Substitutions in an antibody Fv against a Streptomyces DUF5133 domain-containing protein

Target sequence: MITPQPQILRALLARYADARIMQFENDTAANRSVLDDIAYTLCVTTGTCGIEEALATADDFLAGQQRAARAPRLSAPDTTPVSPTLAA

Starting Fv: VH: QVQLQQSGPRLVRPSQTLSLTCAISGDSVSSTGYANSWIRQSPSRGLEWLGRTYYRGSWNNDYAVSVKSRITVNPDTSRNQFTLQLNSVTPEDTALYYCAREIIAFRSYGVFYWGQGTLVTVSS VL: QSALTQPASVSGSPGQSITISCTGTSSDIGGRDSVSWYQQHPDKAPKVLLYDVSKRLSGVSSRFSGSKSGNTASLTISGLQAEDQADYHCSSETDDNLYVFGGGTKLTVL

Predicted starting complex, target first:
């Protein structure tokens, strides 16, 4: 099984975003290294060869999980997908 | 270091297409972890997010429901820029238009880069 | 008109604390922890102060803080100063992975 738990993947993506924000605030070699390390971990976690593919794979996986989780969270169990914003 | 520079006409007639361009320096329009966005501001509606384009394995677009039928946001990787086209404009499209960049991963974390703004007037 | 509701104006005297509210629905603020706050001085583009409800950028004074409860987010400015006079905007991601802003709040320092 090479599908990560959604919570672990969300945590990695949050760390990636925080590293991007740190680089936005202060573009240093140290901040770039932190970003690169998280990007590598995302690649390993998603079984991909580069950060672009890793993010796309993560987006697709979590979007599927997001729609499934949202359907049963309301007052009635409704399995109909309602997200119109999926990338085509 | 990263800068956004806008260009485009400041007067557009009703029913025409509003076209604006945003040139990026210091980073690539296709850079991973960013989305390229258009936002407008008017006294009556405040800030209004219009849409974005971003690269994740392929080019993706998200558009606000209010303009989805009329908007296109396109990247131009050879010129390192992205464009807004808004069709069939009316005077209600008069606003200060910003290009911007969002920091994204699974979701948007906010709008961190803003262009200088272009005031576009739609009138006959 | 705007997706998120903010008061049109708020005022306070130097040294006081003020709070600006931003109210949405369970489909945006209530269901997501993605609230950002922007400061906009006259004739300038907005700039981000906070993201993810309460996370402050490093150059932003600790006088600025953010929180949310249910469908309402709040920006609090303590020790109000003259340079805080500006427009303040909130934003959130939606369940449909779109982005929405509040109507904006003009803060006047008396």
């Amino acid at each position: 099984m090479i599908t990560p738990q959604p919570q672990i993947l969300r945590a990695l993506l949050a760390r990636y975003a925080d590293a991007r924000i740190m680089q936005f605030e202060n573009d240093t070699a140290a901040n770039r290294s932190v970003l690169d390390d998280i990007a590598y971990t995302l690649c390993v976690t998603t079984g991909t060869c580069g950060i672009e593919e890793a993010l796309a794979t993560a987006d697709d996986f979590l979007a599927g999980q997001q729609r499934a989780a949202r359907a049963p969270r309301l007052s009635a169990p409704d399995t109909t997908p309602v997200s119109p914003t999926l990338a085509a | 270091q990263v800068q956004l520079q806008q260009s485009g006409p400041r007067l557009v007639r009703p029913s025409q297409t509003l076209s604006l361009t945003c040139a990026i320096s210091g980073d690539s329009v296709s850079s991973t972890g960013y989305a390229n966005s258009w936002i407008r501001q008017s006294p009556s509606r405040g800030l209004e997010w219009l849409g974005r384009t971003y690269y994740r394995g392929s080019w993706n677009n998200d558009y606000a429901v209010s303009v989805k039928s009329r908007i296109t946001v396109n990247p131009d990787t050879s010129r390192n820029q992205f464009t807004l086209q808004l069709n069939s404009v009316t005077p209600e499209d008069t606003a200060l238009y910003y290009c911007a960049r969002e920091i994204i991963a699974f979701r948007s974390y906010g709008v961190f880069y803003w262009g200088q703004g272009t005031l576009v007037t739609v009138s006959s | 008109q705007s997706a998120l509701t903010q008061p049109a104006s708020v005022s306070g005297s130097p040294g006081q604390s003020i709070t600006i509210s931003c109210t949405g629905t369970s489909s945006d603020i209530g269901g997501r922890d993605s609230v950002s706050w922007y400061q906009q001085h006259p004739d300038k583009a907005p700039k981000v102060l906070l993201y993810d409800v309460s996370k402050r950028l490093s150059g932003v004074s600790s006088r600025f803080s953010g929180s949310k409860s249910g469908n309402t987010a709040s920006l609090t400015i303590s020790g109000l100063q003259a340079e805080d006079q500006a427009d303040y905007h909130c934003s959130s991601e939606t369940d449909d992975n779109l982005y929405v802003f509040g109507g904006g709040t003009k803060l006047t320092v008396l």

The site is mostly helical. Target Leu13, Ala17, Ile21 and Phe24 form a nonpolar strip under CDR-H3, the third heavy-chain binding loop. CDR-H1 and CDR-H2 meet target Arg20, Glu52, Leu55 and Asp59, while light-chain CDR-L2 reaches target Asp18, Phe24 and Glu25.

All structures and binding changes here are computer predictions of each variant's interface, not measurements. Numbering is sequential along each chain rather than by an antibody convention. Each mutant is made from and compared with the baseline, the best design so far.

1. What does heavy-chain Tyr109→Phe do in CDR-H3? It is predicted to be neutral, so tyrosine stays. Without its hydroxyl, the ring still rests on target Ala17 and also reaches Ala14. Nearby contacts are gained and lost with no net benefit, suggesting that the hydroxyl matters little.

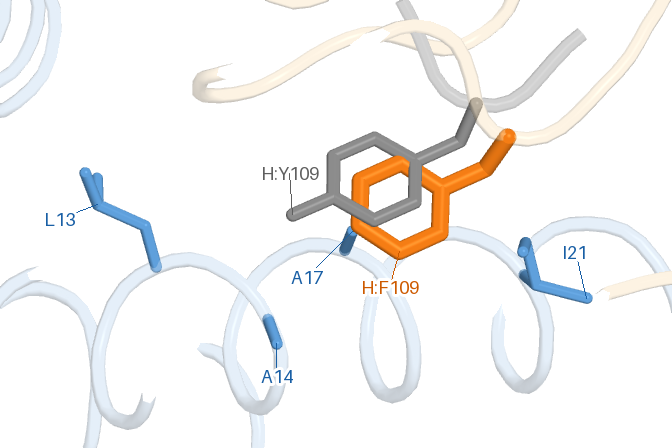
Heavy-chain Tyr109→Phe, with the old side chain gray, the new one orange, and target Leu13, Ala14, Ala17 and Ile21 blue. In every panel, a dashed line is a polar contact in that particular model; some don't hold up in repeat predictions, and the text doesn't count them.

2. How does heavy-chain Phe112→Thr fare in the same loop? Predicted affinity is about the same, and the baseline stands. Phenylalanine lies against target Ile21 and Phe24, whereas threonine keeps only Phe24. The pose shifts, which may compensate for the smaller side chain.

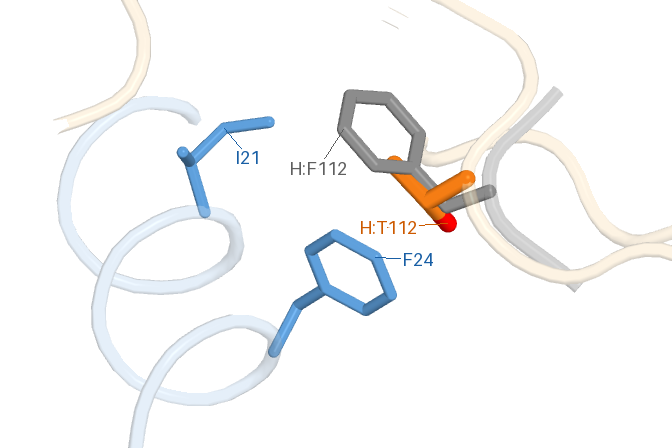
Heavy-chain Phe112→Thr beside target Ile21 and Phe24.

3. What follows from heavy-chain Thr32→Lys in CDR-H1? Predicted affinity decreases, and lysine is dropped. Threonine sits against target Glu52, so a positive charge might seem attractive, but the mutant cannot be placed reliably on the target. Lysine may simply be too long for this space.

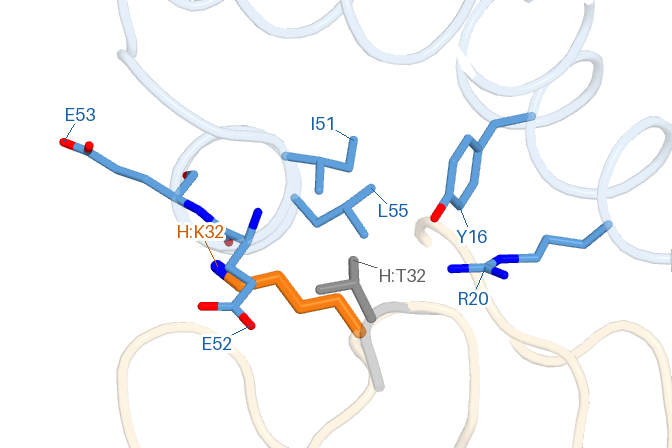
Heavy-chain Thr32→Lys laid onto the baseline pose, near target Tyr16, Arg20, Ile51 and Glu52.

4. What is the effect of light-chain Tyr99→Val in CDR-L3? It is predicted to be strongly deleterious and is discarded. The tyrosine has no consistent target contact and the mutant's placement is uncertain, so contacts do not explain the loss. The ring might support the antibody's own loops.

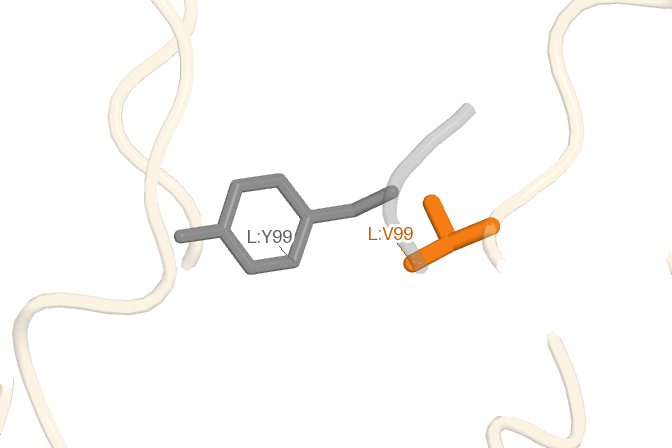
Light-chain Tyr99→Val, with no target residue close enough to draw.

5. What happens with light-chain Leu57→Glu in CDR-L2? Predicted affinity decreases sharply, so leucine remains. Leucine leans on target Phe24 and Glu25, while the mutant has no dependable binding arrangement. A carboxylate here probably both sacrifices nonpolar packing and repels target Glu25.

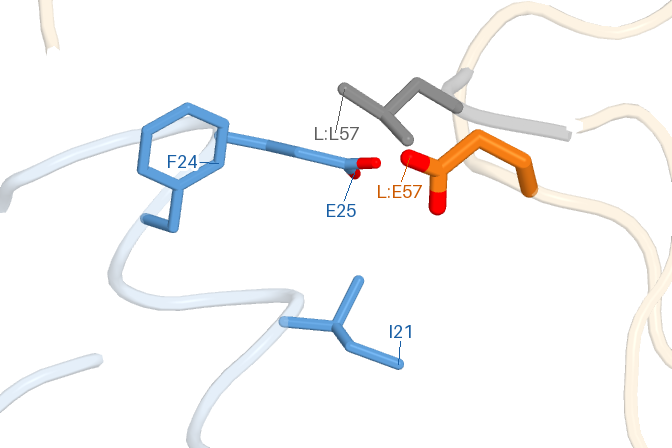
Light-chain Leu57→Glu with target Ile21, Phe24 and Glu25.

6. Next door, how does light-chain Ser58→His compare? It is predicted to be neutral and is not kept. The backbone hydrogen bond to target Glu25 survives, while serine's additional hydrogen bond gives way to histidine packing against that residue. The exchange appears roughly even.

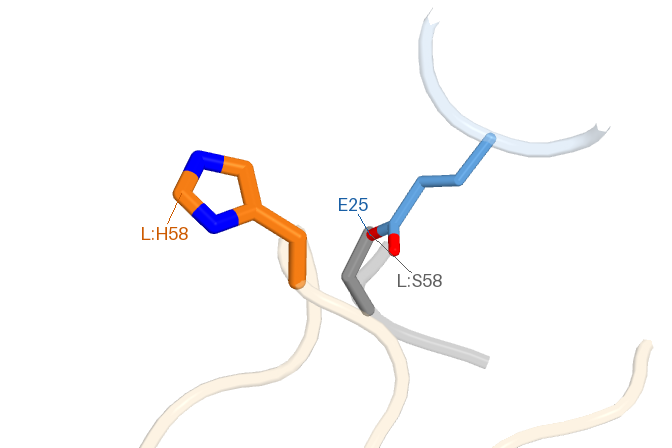
Light-chain Ser58→His beside target Glu25.

7. What does heavy-chain Tyr34→Phe do in CDR-H1? Predicted affinity increases, and this mutant becomes the baseline. Both rings lie against target Arg20, so the contacts offer no clear explanation. One possibility is that removing the hydroxyl avoids the cost of partly burying a polar group.

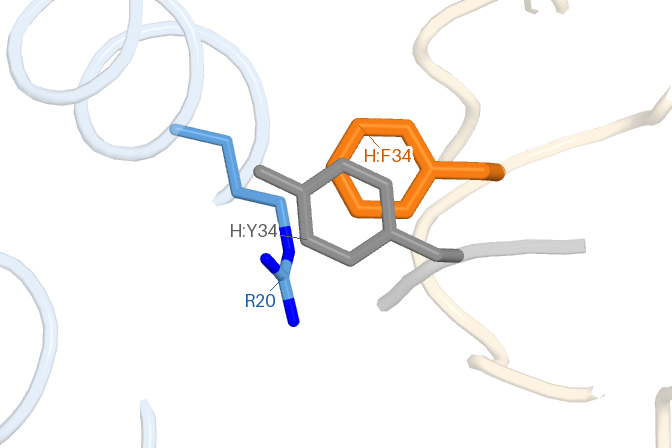
Heavy-chain Tyr34→Phe beside target Arg20.

8. How does heavy-chain Thr32→Ala fare? It is predicted to be beneficial and is carried forward. Alanine keeps the contact with target Glu52 and adds Ile51. Together with the lysine result, this suggests that a small side chain lets CDR-H1 settle closer to the helix.

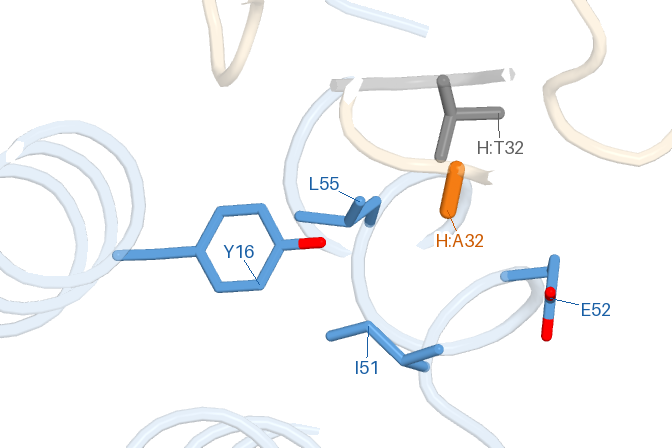
Heavy-chain Thr32→Ala among target Tyr16, Ile51, Glu52 and Leu55.

9. What comes of heavy-chain Ala105→Arg in CDR-H3? Predicted affinity decreases, and alanine stays. Arginine keeps target Leu13 and adds Ala14, but the antibody moves, and target Asp18 trades its hydrogen bond with light-chain Tyr51 for one with heavy-chain Tyr109. Placing a charge on the nonpolar strip may cost more than the added contacts return.

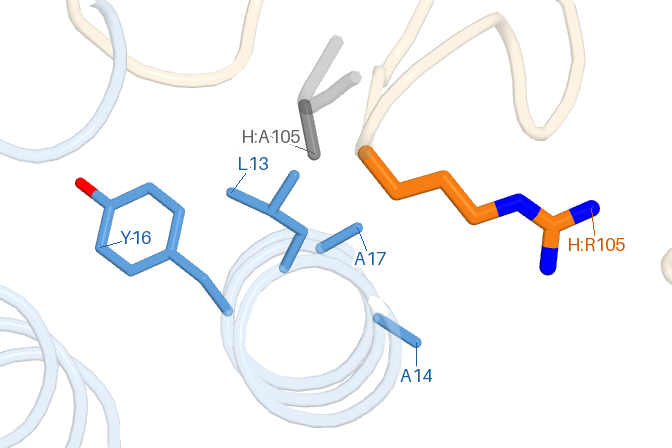
Heavy-chain Ala105→Arg with target Leu13, Ala14, Tyr16 and Ala17.

10. What about the neighboring substitution, heavy-chain Phe106→Leu? Predicted affinity increases, and leucine joins the baseline. Just before the change, phenylalanine touches target Leu13 and Val82. Leucine touches target Arg10 and Leu13, and its backbone hydrogen-bonds to that of target Leu86. A smaller, still hydrophobic side chain may let the loop fit more closely.

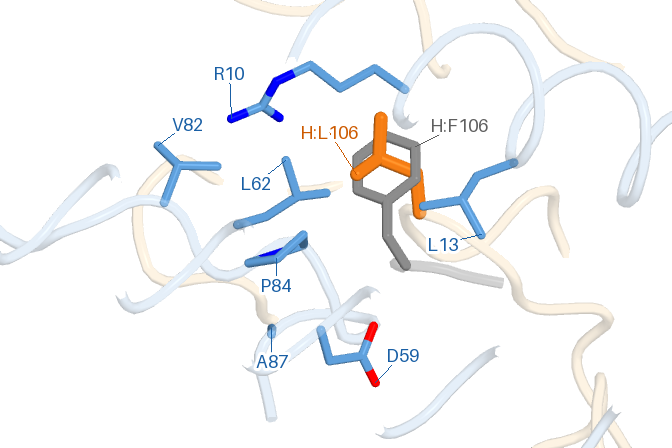
Heavy-chain Phe106→Leu with target residues including Arg10, Leu13, Leu62 and Val82.

11. How does heavy-chain Phe112→His compare? It is predicted to be deleterious and is set aside. Histidine retains target Ile21 and Phe24, but light-chain Leu57 loses its contact with that Phe24. Threonine was tolerated on an earlier baseline, so polarity alone is an unlikely cause, and disturbed neighboring packing may matter more.

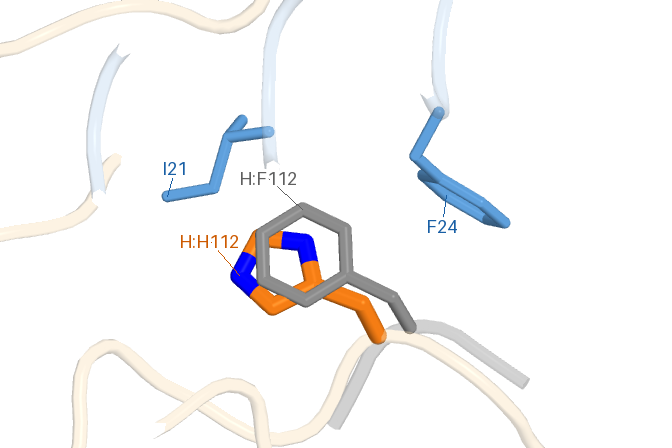
Heavy-chain Phe112→His beside target Ile21 and Phe24.

12. What does the framework substitution light-chain Tyr51→Leu do? Predicted affinity holds roughly steady, and tyrosine is retained. Leucine still covers target Ile21 but cannot hydrogen-bond to Asp18. As the pose adjusts, light-chain Ser58 also swaps a hydrogen bond to target Glu25 for packing. Neither bond appears essential.

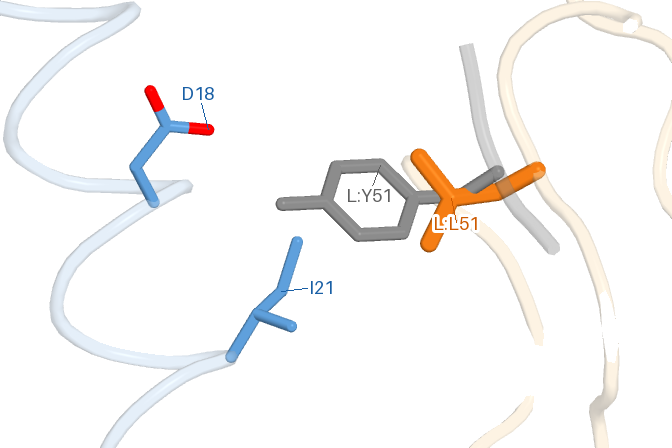
Light-chain Tyr51→Leu beside target Asp18 and Ile21.

13. What is the effect of heavy-chain Ile104→Pro in CDR-H3? It is predicted to be strongly deleterious, leaving the baseline unchanged. Isoleucine only grazes target Tyr16, and proline makes no lasting contact. However, the antibody repositions and heavy-chain Ala105 loses target Leu13, among other rearrangements. Proline restricts the backbone and lacks an amide hydrogen, so it plausibly distorts the loop.

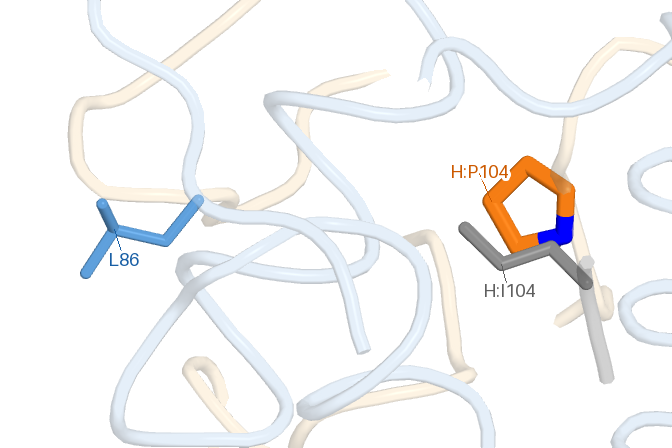
Heavy-chain Ile104→Pro near target Leu86.

14. What happens with light-chain Leu98→Tyr in CDR-L3? The substitution is predicted to be neutral and is not adopted. Neither side chain consistently reaches the target, which may explain the tolerance. Elsewhere, heavy-chain Arg56 loses its packing against target Asp59 but keeps their salt bridge.

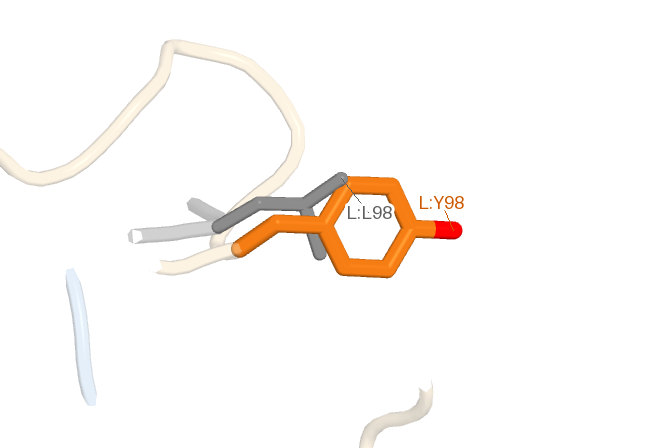
Light-chain Leu98→Tyr, with no target residue near enough to show.

15. How does heavy-chain Arg56→Thr fare in CDR-H2? Predicted affinity decreases, so arginine stays. Arginine lies along target Leu55 and Asp59 and pairs with the latter's charge. Threonine touches only target Ala56 in an altered pose, and heavy-chain Leu106 loses target Arg10. Both reach and charge probably count here.

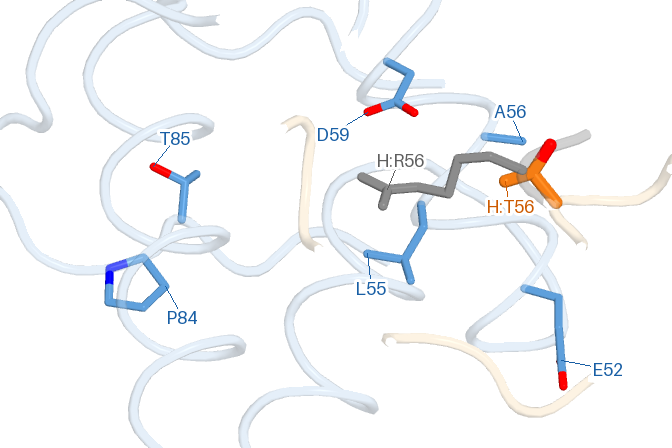
Heavy-chain Arg56→Thr with target residues including Glu52, Leu55, Ala56 and Asp59.

16. What follows from heavy-chain Ser108→Asn in CDR-H3? It is predicted to be beneficial and enters the baseline. Neither residue holds a target contact, so the effect seems indirect. In a shifted pose, heavy-chain Gln1 gains a backbone hydrogen bond to target Asp27, heavy-chain Tyr55 meets target Glu52, and heavy-chain Arg56 moves its packing from target Asp59 to Ala56. Contacts with target Leu13 and Asp18 are also lost, so no single interaction explains the gain.

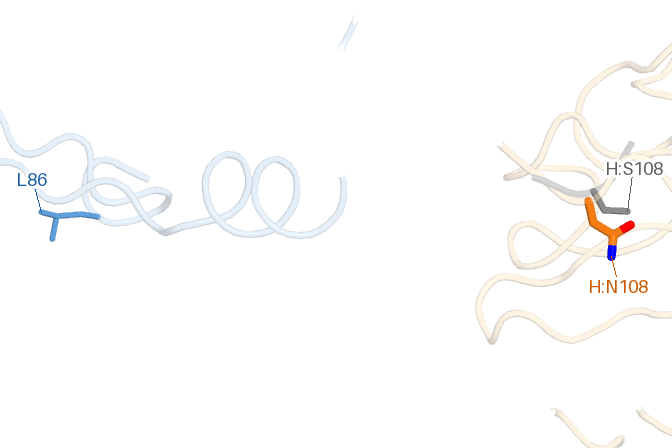
Heavy-chain Ser108→Asn near target Leu86.

17. What does heavy-chain Arg56→Ile do? Predicted affinity decreases greatly, and the mutant is discarded. The antibody shifts, and isoleucine keeps target Ala56 but loses Leu55 and the salt bridge to Asp59. As with threonine, a short, branched, uncharged side chain appears unable to replace arginine.

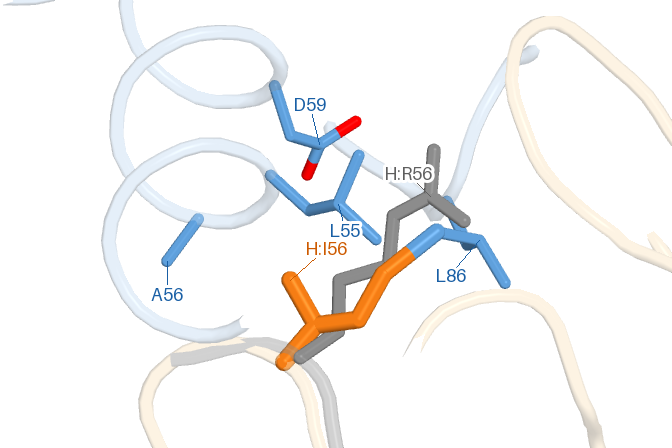
Heavy-chain Arg56→Ile, with the baseline laid onto the new pose, near target Leu55, Ala56, Asp59 and Leu86.

18. How does heavy-chain Ala105→Leu compare? It is predicted to be neutral, so alanine remains. Alanine now touches target Ala17, and leucine adds Tyr16 and Leu55. Heavy-chain Asp27 gains a salt bridge to target Arg20, but heavy-chain Ala32 loses its backbone hydrogen bond to target Tyr16 and its contact with Glu52. These changes may cancel, and the tolerance for leucine suggests that bulk alone was not arginine's problem here.

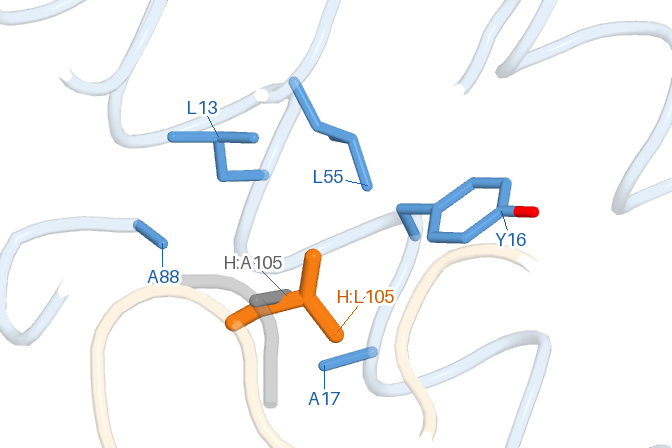
Heavy-chain Ala105→Leu with target residues including Leu13, Tyr16, Ala17 and Leu55.

The best design overall is mutant 16, which carries heavy-chain Thr32→Ala, Tyr34→Phe, Phe106→Leu and Ser108→Asn. Its predicted affinity is far higher than that of the starting Fv, and its interface is modelled with confidence.

Final Fv: VH: QVQLQQSGPRLVRPSQTLSLTCAISGDSVSSAGFANSWIRQSPSRGLEWLGRTYYRGSWNNDYAVSVKSRITVNPDTSRNQFTLQLNSVTPEDTALYYCAREIIALRNYGVFYWGQGTLVTVSS VL: QSALTQPASVSGSPGQSITISCTGTSSDIGGRDSVSWYQQHPDKAPKVLLYDVSKRLSGVSSRFSGSKSGNTASLTISGLQAEDQADYHCSSETDDNLYVFGGGTKLTVL

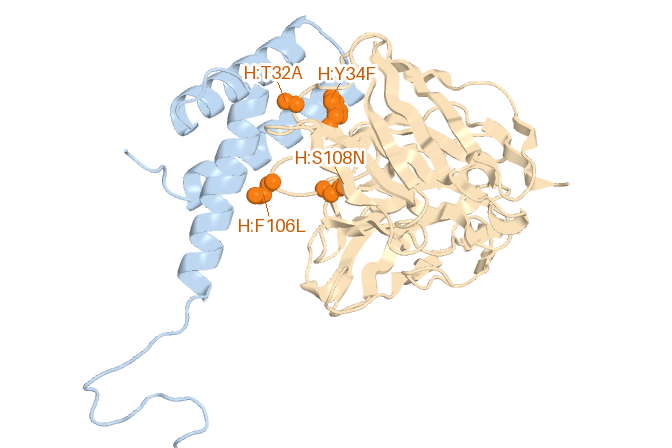
The whole final complex, with the target pale blue, the antibody pale orange, and side chains that differ from the start as orange spheres.

The predictions favor hydrophobic cover along the target's nonpolar strip. Heavy-chain Leu106 covers target Leu13, while heavy-chain Ile103, Ala105, Tyr109, Phe112 and Tyr113, with light-chain Tyr51 and Leu57, cover target Ala17, Ile21 and Phe24. Beside the strip, they favor a small residue at heavy-chain 32 against target Ile51 and Glu52, phenylalanine at heavy-chain 34 against target Arg20, and a long, positive arginine at heavy-chain 56 to reach target Asp59. Asparagine is preferred to serine at heavy-chain 108, apparently for indirect reasons.

The predictions argue against lysine at heavy-chain 32, arginine at heavy-chain 105, histidine at heavy-chain 112, glutamate at light-chain 57 and short, uncharged replacements for heavy-chain Arg56. They also disfavor proline at heavy-chain 104 and valine at light-chain 99, where little direct contact with the target does not make a position safe to change.